# Nanobody changes against a yippee-like protein

The target is a yippee-like protein from an animal (Eumetazoa), and the sequence used here may represent just one domain of it. The site of interest spans beta strands, neighbouring loops and a little helix, and it mixes charged and hydrophobic side chains.

Target sequence: MGRIFLDHIGGSRLFSCAACDTILTNRSELISTRFTGATGRAFLFNRVVNLSYRYDVQDRVMLTGRHMVRDVSCKNCDAKLGWIYEFATEDNQRYKEGRVILERALVTESDGIDEHMGDD

Starting nanobody sequence: QVQLQESGGGLVQAGGSLRLSCAASGRTSGIFVMGWFRQAPGKEREFVAAVRLSDGITYYADSVKGRFTISRDNAKNTVFLQMNSLKPEDTAVYYCAGAARYSGPGSYYIEHYWGKGTQVTVSS

Folding the sequences together gives this model.
């Protein structure tokens, strides 16, 4: 990687890239833990930072219908992390559009500011 | 922002054809998919067809495959739905739908757009 600008996200119980520890999101952005990816359990987040979005849009047929997604990777180290939902063919699934899945095995959960007062 | 405007709805006899148009205006450079949903009275809104604007790949609901064709005119930011062999069960309000991606807080986000709808009525 060349020089990159990483965004900062606050909060407690942070999620980071398991490969390089780049901070991605926090527990307050977590919408659901009831998803599944290639590595097992996956988490749906409202907002995630420090991602690279792959150009290729994939058509995935899921139990809830057909979705268009793009894979996402860590902006710092390019490790694959999950996908973003861009379009859903079922109206009741369109709430996922614009939201990001991170696979549990590919991220590390860590404490946030609220649990370590002296870490700043 | 993006505005979507449908046209071409109306009354047609079973077996007939209609062509719907949806024109996108405003900040259209971020739009990556456009398509159609429909809603009949008392039913949930359902997907009909979509086209990916980067490469023209199309998607259809099973109920319309072989009868409906989605197409686009990139010069005018317009998509069309050619509806052939219409059946009474195709009667619905047809909504143009689209999605655009923009850069913003958290890298990227998707915005969804809906038209106001156009009525299609298929009489037997």

All structures and binding outcomes here are predictions, not laboratory measurements. Residues are numbered sequentially along each chain, without an antibody numbering scheme. Every change is in the binder, a 124-residue nanobody, and each variant is compared with the parent, the best design up to that point.

## p.Val33Ile

Val33 sits in CDR1, and its contacts are unknown because the starting design has no reliable pose on the target. With isoleucine, predicted binding is weaker. The pose stays uncertain, so contacts offer no explanation.

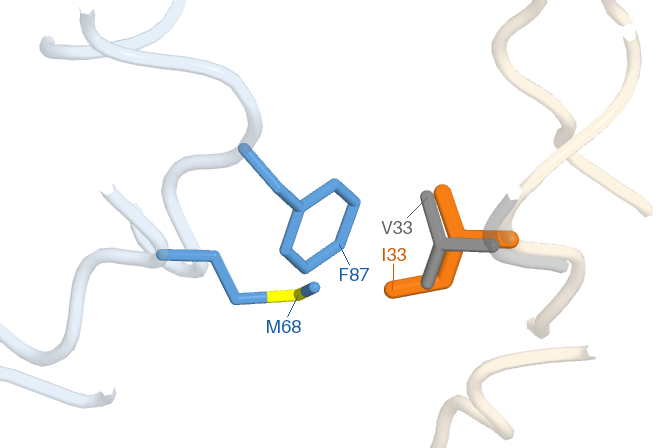
The p.Val33Ile change near target Met68 and Phe87, with the old side chain gray, the new one orange and target residues blue. Throughout, dashed lines are the polar contacts of just the one model drawn; only those that persist from model to model count as bonds in the text.

## p.Arg101Asn

This change replaces a long, positive CDR3 side chain, with no dependable contacts in the parent, by a short, neutral one. Predicted binding weakens. Neither model is settled enough to show why.

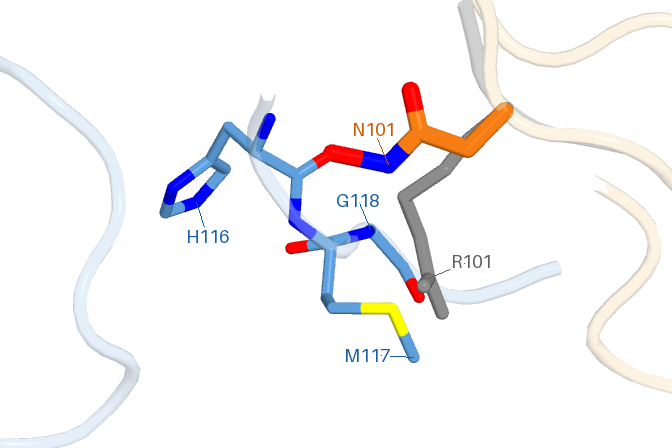
The p.Arg101Asn change near target His116, Met117 and Gly118, with the old binder laid onto the new pose.

## p.Ile57Thr

Ile57 in CDR2, whose contacts are likewise unresolved, becomes the smaller, polar threonine. Predicted binding is stronger, and this variant becomes the parent. Thr57 keeps no steady contact with the target, so any benefit is probably indirect, perhaps through the loop's shape.

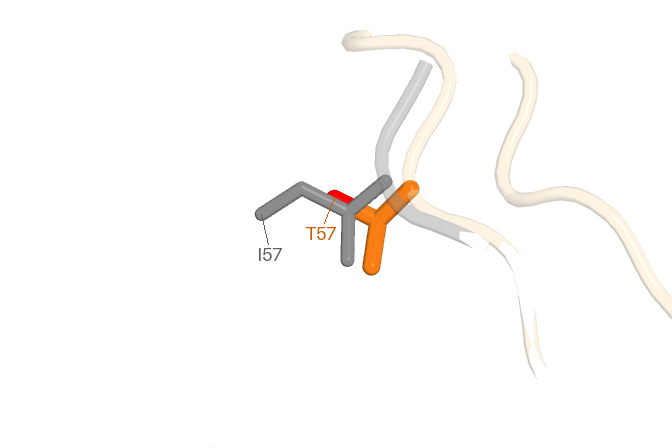
The p.Ile57Thr change, with no target residue close enough to draw.

## p.Pro105Asn

Pro105 in CDR3 only grazes target Asp7. Asparagine strengthens predicted binding and is carried forward alongside Thr57. It too merely brushes Asp7, so contacts do not explain the gain, though removing proline's ring may free the backbone to fit better.

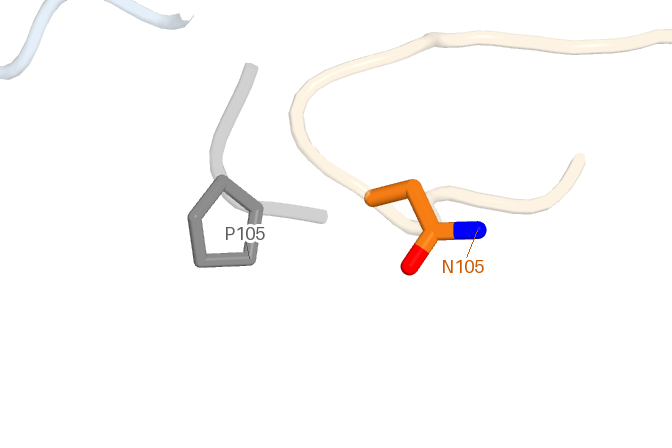
The p.Pro105Asn change, with the old binder laid onto the new pose and no target residue close enough to draw.

## p.Gly106Ser

Next along CDR3, Gly106 lightly touches target Asp7 and Asn50. With serine, predicted binding is much weaker, and the model no longer places the binder reliably. Glycine allows backbone angles and tight spacing that other residues resist, and the loop may need either here.

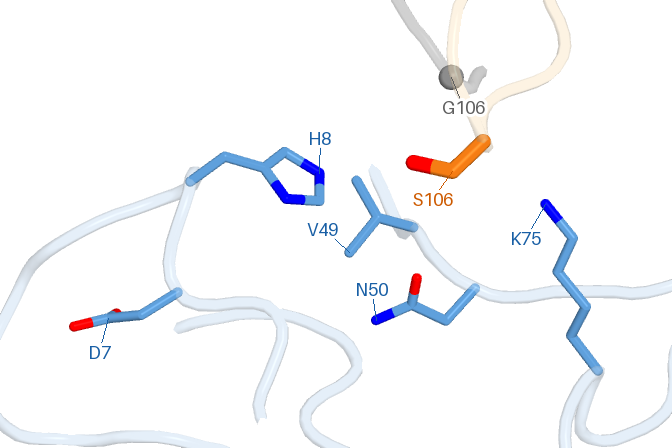
The p.Gly106Ser change near target Asp7, Val49 and Asn50.

## p.Arg52Leu

Arg52 in CDR2 forms a salt bridge with target Asp59 and lies against target Met68. Leucine leaves predicted binding far weaker, with no dependable pose. A purely hydrophobic side chain is plausibly a poor neighbour for the acidic Asp59.

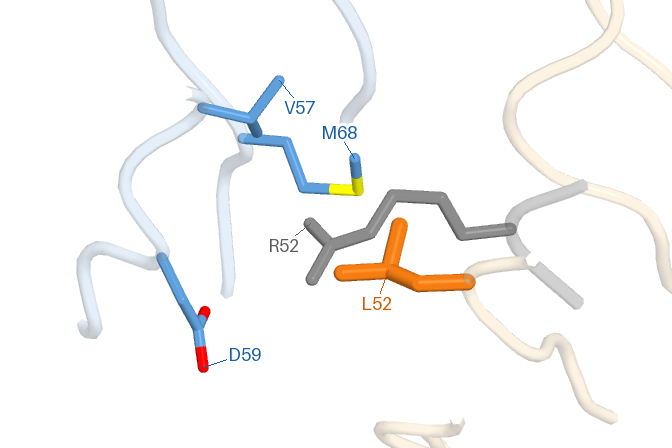
The p.Arg52Leu change near target Val57, Asp59 and Met68.

## p.Ser107Arg

Ser107 in CDR3 makes only glancing contact with target Arg47 and Val49. Predicted binding becomes much weaker with arginine, and the pose turns uncertain. Repulsion from target Arg47 could contribute, but no reliable contacts support that reading.

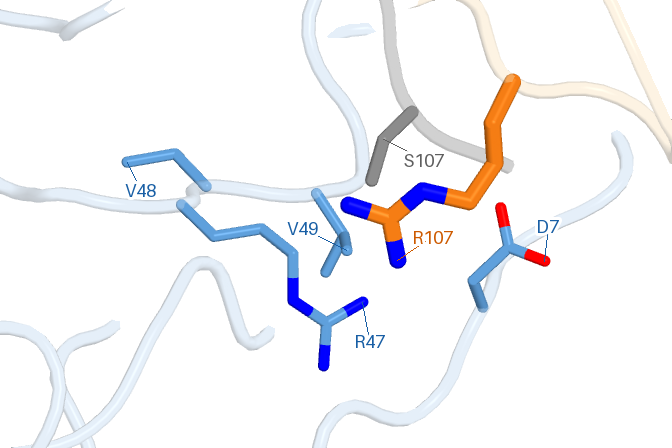
The p.Ser107Arg change near target Asp7, Arg47 and Val49, with the variant laid onto the earlier design's pose.

## p.Tyr59Asn

Binder Tyr59 in CDR2 hydrogen-bonds to target Asp59 and rests against that residue, Arg66 and Met68. The asparagine variant has far weaker predicted binding and no settled pose. Asparagine can form hydrogen bonds, but it probably lacks the reach and broad surface to replace the ring.

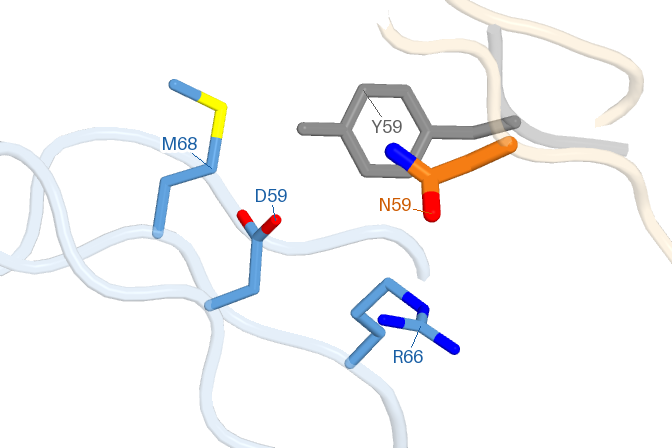
The p.Tyr59Asn change near target Asp59, Arg66 and Met68.

## p.Ser107Met

Ser107, at the fringe of target Arg47 and Val49, now becomes the uncharged methionine. Predicted binding is much weaker, and the binder's placement becomes unclear. Since arginine does the same, charge alone is an unlikely cause; this parent may accommodate long, flexible side chains poorly here.

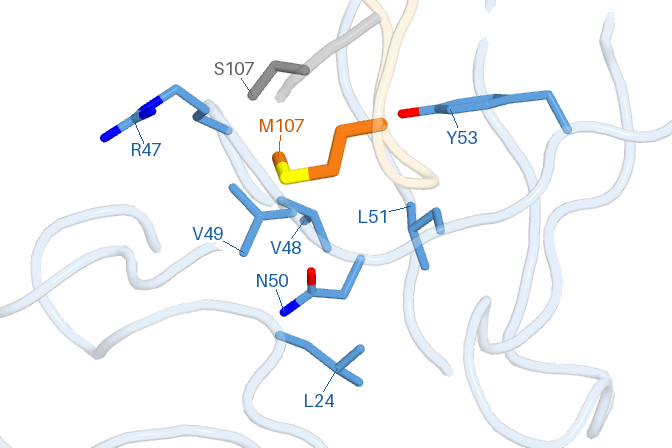
The p.Ser107Met change near target Arg47, Val49 and Tyr53, with the variant laid onto the earlier design's pose.

## p.His112Arg

His112 in CDR3 touches target Glu97 and hydrogen-bonds to it. Arginine makes predicted binding much stronger, and this variant becomes the parent.

Arg112 forms a salt bridge with target Glu97, hydrogen-bonds to the backbone of Ala88 and lies against Phe87 and Arg94. Its length and charge probably let it engage the acid, backbone and ring together, outweighing the nearby positive charge of Arg94.

Other contacts rearrange too. Binder Phe37 trades target Arg94 for Phe87 and Thr89, and binder Arg45 approaches the like-charged Arg94. Binder Phe32 loses target Met68, while binder Phe47 loses target Phe87.

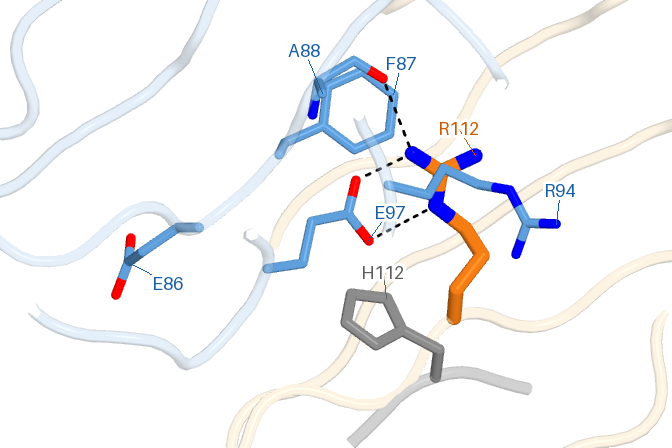
The p.His112Arg change near target Phe87, Ala88, Arg94 and Glu97.

## p.Val33Ile with Arg112 in place

In this parent, Val33 nestles against target Met68 and Phe87. Predicted binding is essentially unchanged with isoleucine, so valine stays. Ile33 touches the same partners, and binder Arg52 gains contact with Met68, suggesting that the extra carbon fits but adds little. The same change weakened predicted binding in the starting design, a reminder that outcomes depend on the parent.

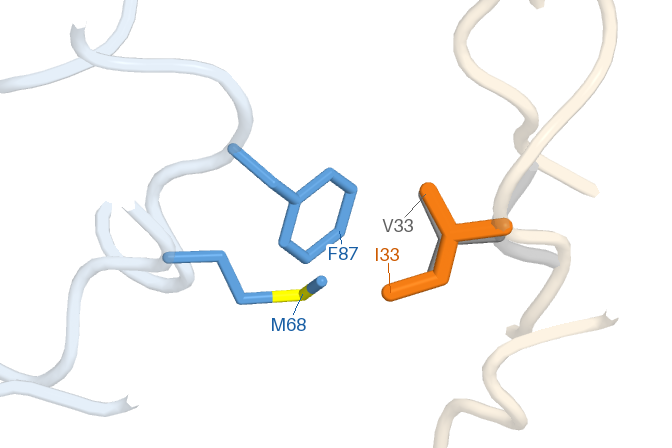
The p.Val33Ile change near target Met68 and Phe87.

## p.Ser107Tyr

Ser107 now hydrogen-bonds to target Arg47. Tyrosine leaves predicted binding about the same and is not kept. It lies against target Arg47 and Val49, perhaps trading the hydrogen bond for comparable packing. Bulk is therefore tolerable here, although the contrast with arginine and methionine could reflect either the ring or the different parent.

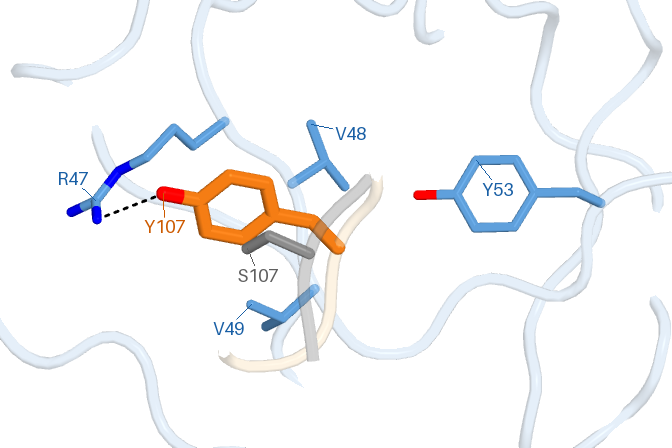
The p.Ser107Tyr change near target Arg47, Val49 and Tyr53.

## p.Arg52Lys

Arg52 currently contacts target Val57 and forms a salt bridge with target Asp59. With lysine, predicted binding holds steady, and the parent stands. Lys52 loses the bridge and only skims Val57, while binder Tyr108 gains a hydrogen bond to target Glu86. Given the leucine result in an earlier parent, a positive side chain may matter more than the exact bridge.

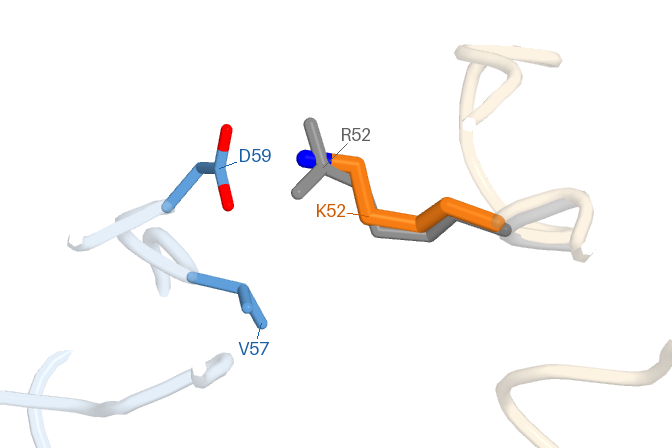
The p.Arg52Lys change near target Val57 and Asp59.

## p.Phe32Ser

Phe32 in CDR1 rests on target Glu86. Predicted binding is far weaker with serine. Ser32 hydrogen-bonds to Glu86, but that bond apparently cannot replace the ring's broad contact.

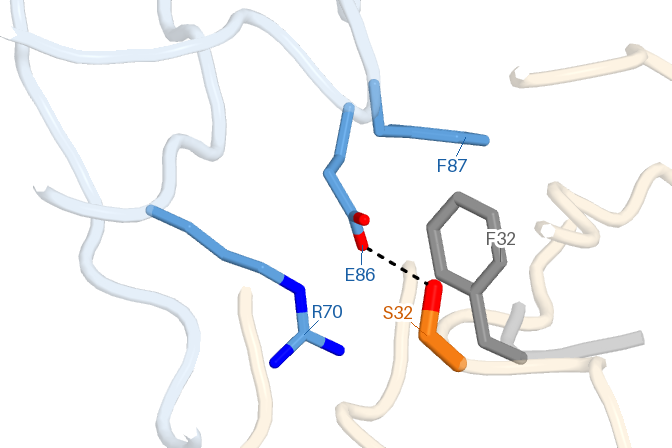
The p.Phe32Ser change near target Arg70, Glu86 and Phe87.

## p.Ile110Thr

Ile110 in CDR3 fits against target Glu86, Glu97 and Gly98. Threonine gives weaker predicted binding. It still touches Gly98 and hydrogen-bonds to its backbone, and binder Tyr108 gains a hydrogen bond to Glu86. However, position 110 no longer packs against either glutamate, which probably costs more than those bonds return.

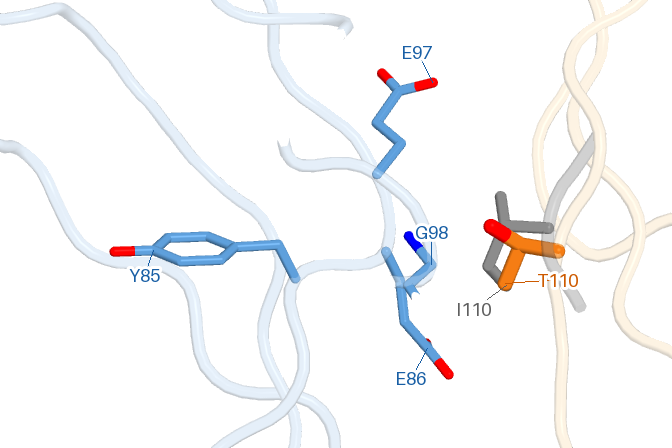
The p.Ile110Thr change near target Glu86, Glu97 and Gly98.

## p.Ile110Asn

The same isoleucine, lying against target Glu86, Glu97 and Gly98, becomes asparagine. This time predicted binding is much weaker.

Asn110 touches Glu97 and Gly98 and hydrogen-bonds to the Glu86 backbone, but the pose shifts. Binder Arg101 stops packing against Glu86, and binder Ser107 loses its hydrogen bond to target Arg47. A branched, hydrophobic side chain seems to seat this loop best, and threonine at least keeps isoleucine's branching.

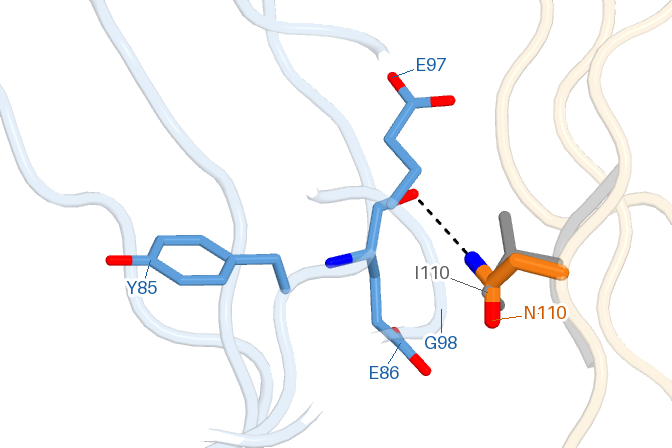
The p.Ile110Asn change near target Glu86, Glu97 and Gly98.

## p.Phe32Leu

Here the Phe32 ring on target Glu86 gives way to a nonaromatic, hydrophobic side chain. The result is weaker predicted binding.

Leu32 still touches Glu86, while binder Ala50 gains contact with target Phe87. Binder Arg101 loses its packing and salt bridge with Glu86, and the hydrogen bond from binder Tyr108 moves from target Arg70 to Glu86. The ring may help organize these neighbours.

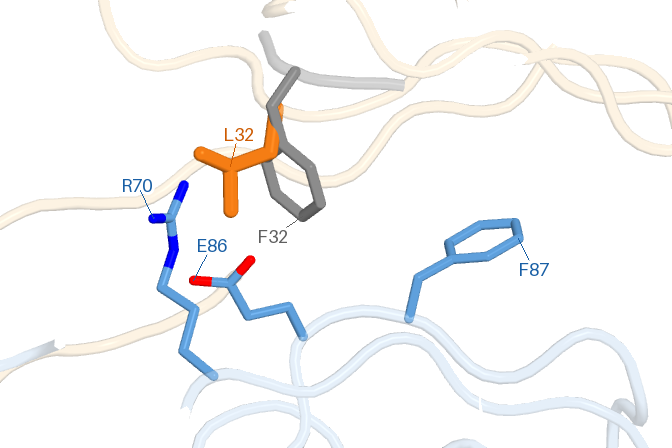
The p.Phe32Leu change near target Arg70, Glu86 and Phe87.

## p.Phe32Tyr

This change adds only a hydroxyl to the ring resting on target Glu86. Predicted binding is far weaker.

Tyr32 keeps that contact and hydrogen-bonds to the Glu86 backbone. Binder Ala50 gains contact with target Phe87, Arg52 with Met68, and Tyr108 hydrogen-bonds to Glu86. These added contacts do not explain the decline. Since serine and tyrosine both fare worse than leucine, a hydroxyl may be costly to bury here.

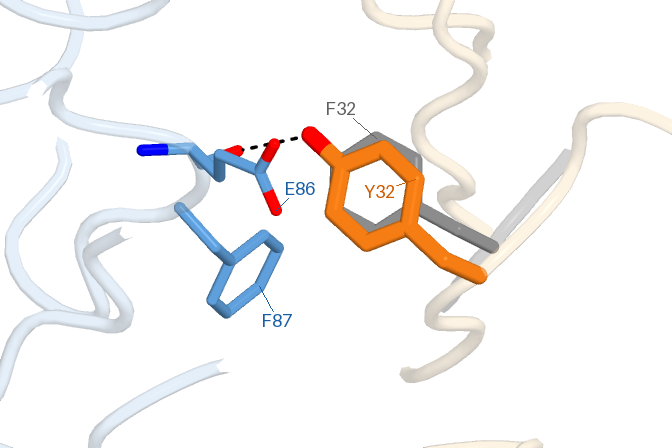
The p.Phe32Tyr change near target Glu86 and Phe87.

## The resulting design

The best design overall carries p.Ile57Thr, p.Pro105Asn and p.His112Arg. Its predicted binding is much stronger than that of the starting nanobody, although the modelled interface is only moderately certain.

Final sequence: QVQLQESGGGLVQAGGSLRLSCAASGRTSGIFVMGWFRQAPGKEREFVAAVRLSDGTTYYADSVKGRFTISRDNAKNTVFLQMNSLKPEDTAVYYCAGAARYSGNGSYYIERYWGKGTQVTVSS

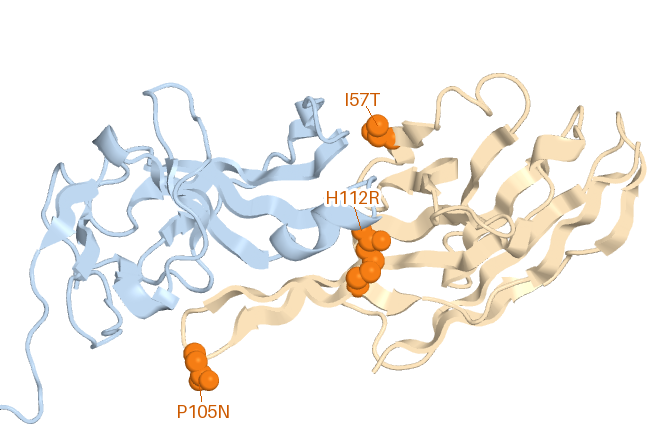
The whole final complex, with the target pale blue, the binder pale orange and side chains that differ from the start as orange spheres.

## What this target wants from a binder

The predictions favor a long, positive side chain at binder position 112, reaching target Glu97 and the Ala88 backbone. Around target Glu86 they favor hydrophobic packing from binder Phe32 and Ile110. Polar replacements at either position weaken predicted binding despite new hydrogen bonds, and even leucine falls short of Phe32.

Near target Asp59, the models prefer binder Tyr59 to asparagine and accept arginine or lysine at position 52; leucine there fares badly in an earlier parent. Valine or isoleucine at binder position 33 suits target Met68 and Phe87 once Arg112 is present.

Further modelled contacts come from binder Arg101 on target Glu86, and Tyr108 on Tyr53, Arg70 and Ile84. The framework contributes too, with Phe37 on target Phe87 and Thr89, Phe47 on Thr89, Arg45 on Asp91 and Trp114 on Arg94. Of these binder residues, only Arg101 is varied, and only before a reliable pose exists.

Finally, the predictions favor binder Thr57, possibly for indirect reasons, and Asn105, whose backbone hydrogen-bonds to target Arg47 in the final model. They support keeping Gly106 and using serine or tyrosine at position 107, while the earlier parent's results argue against arginine or methionine there.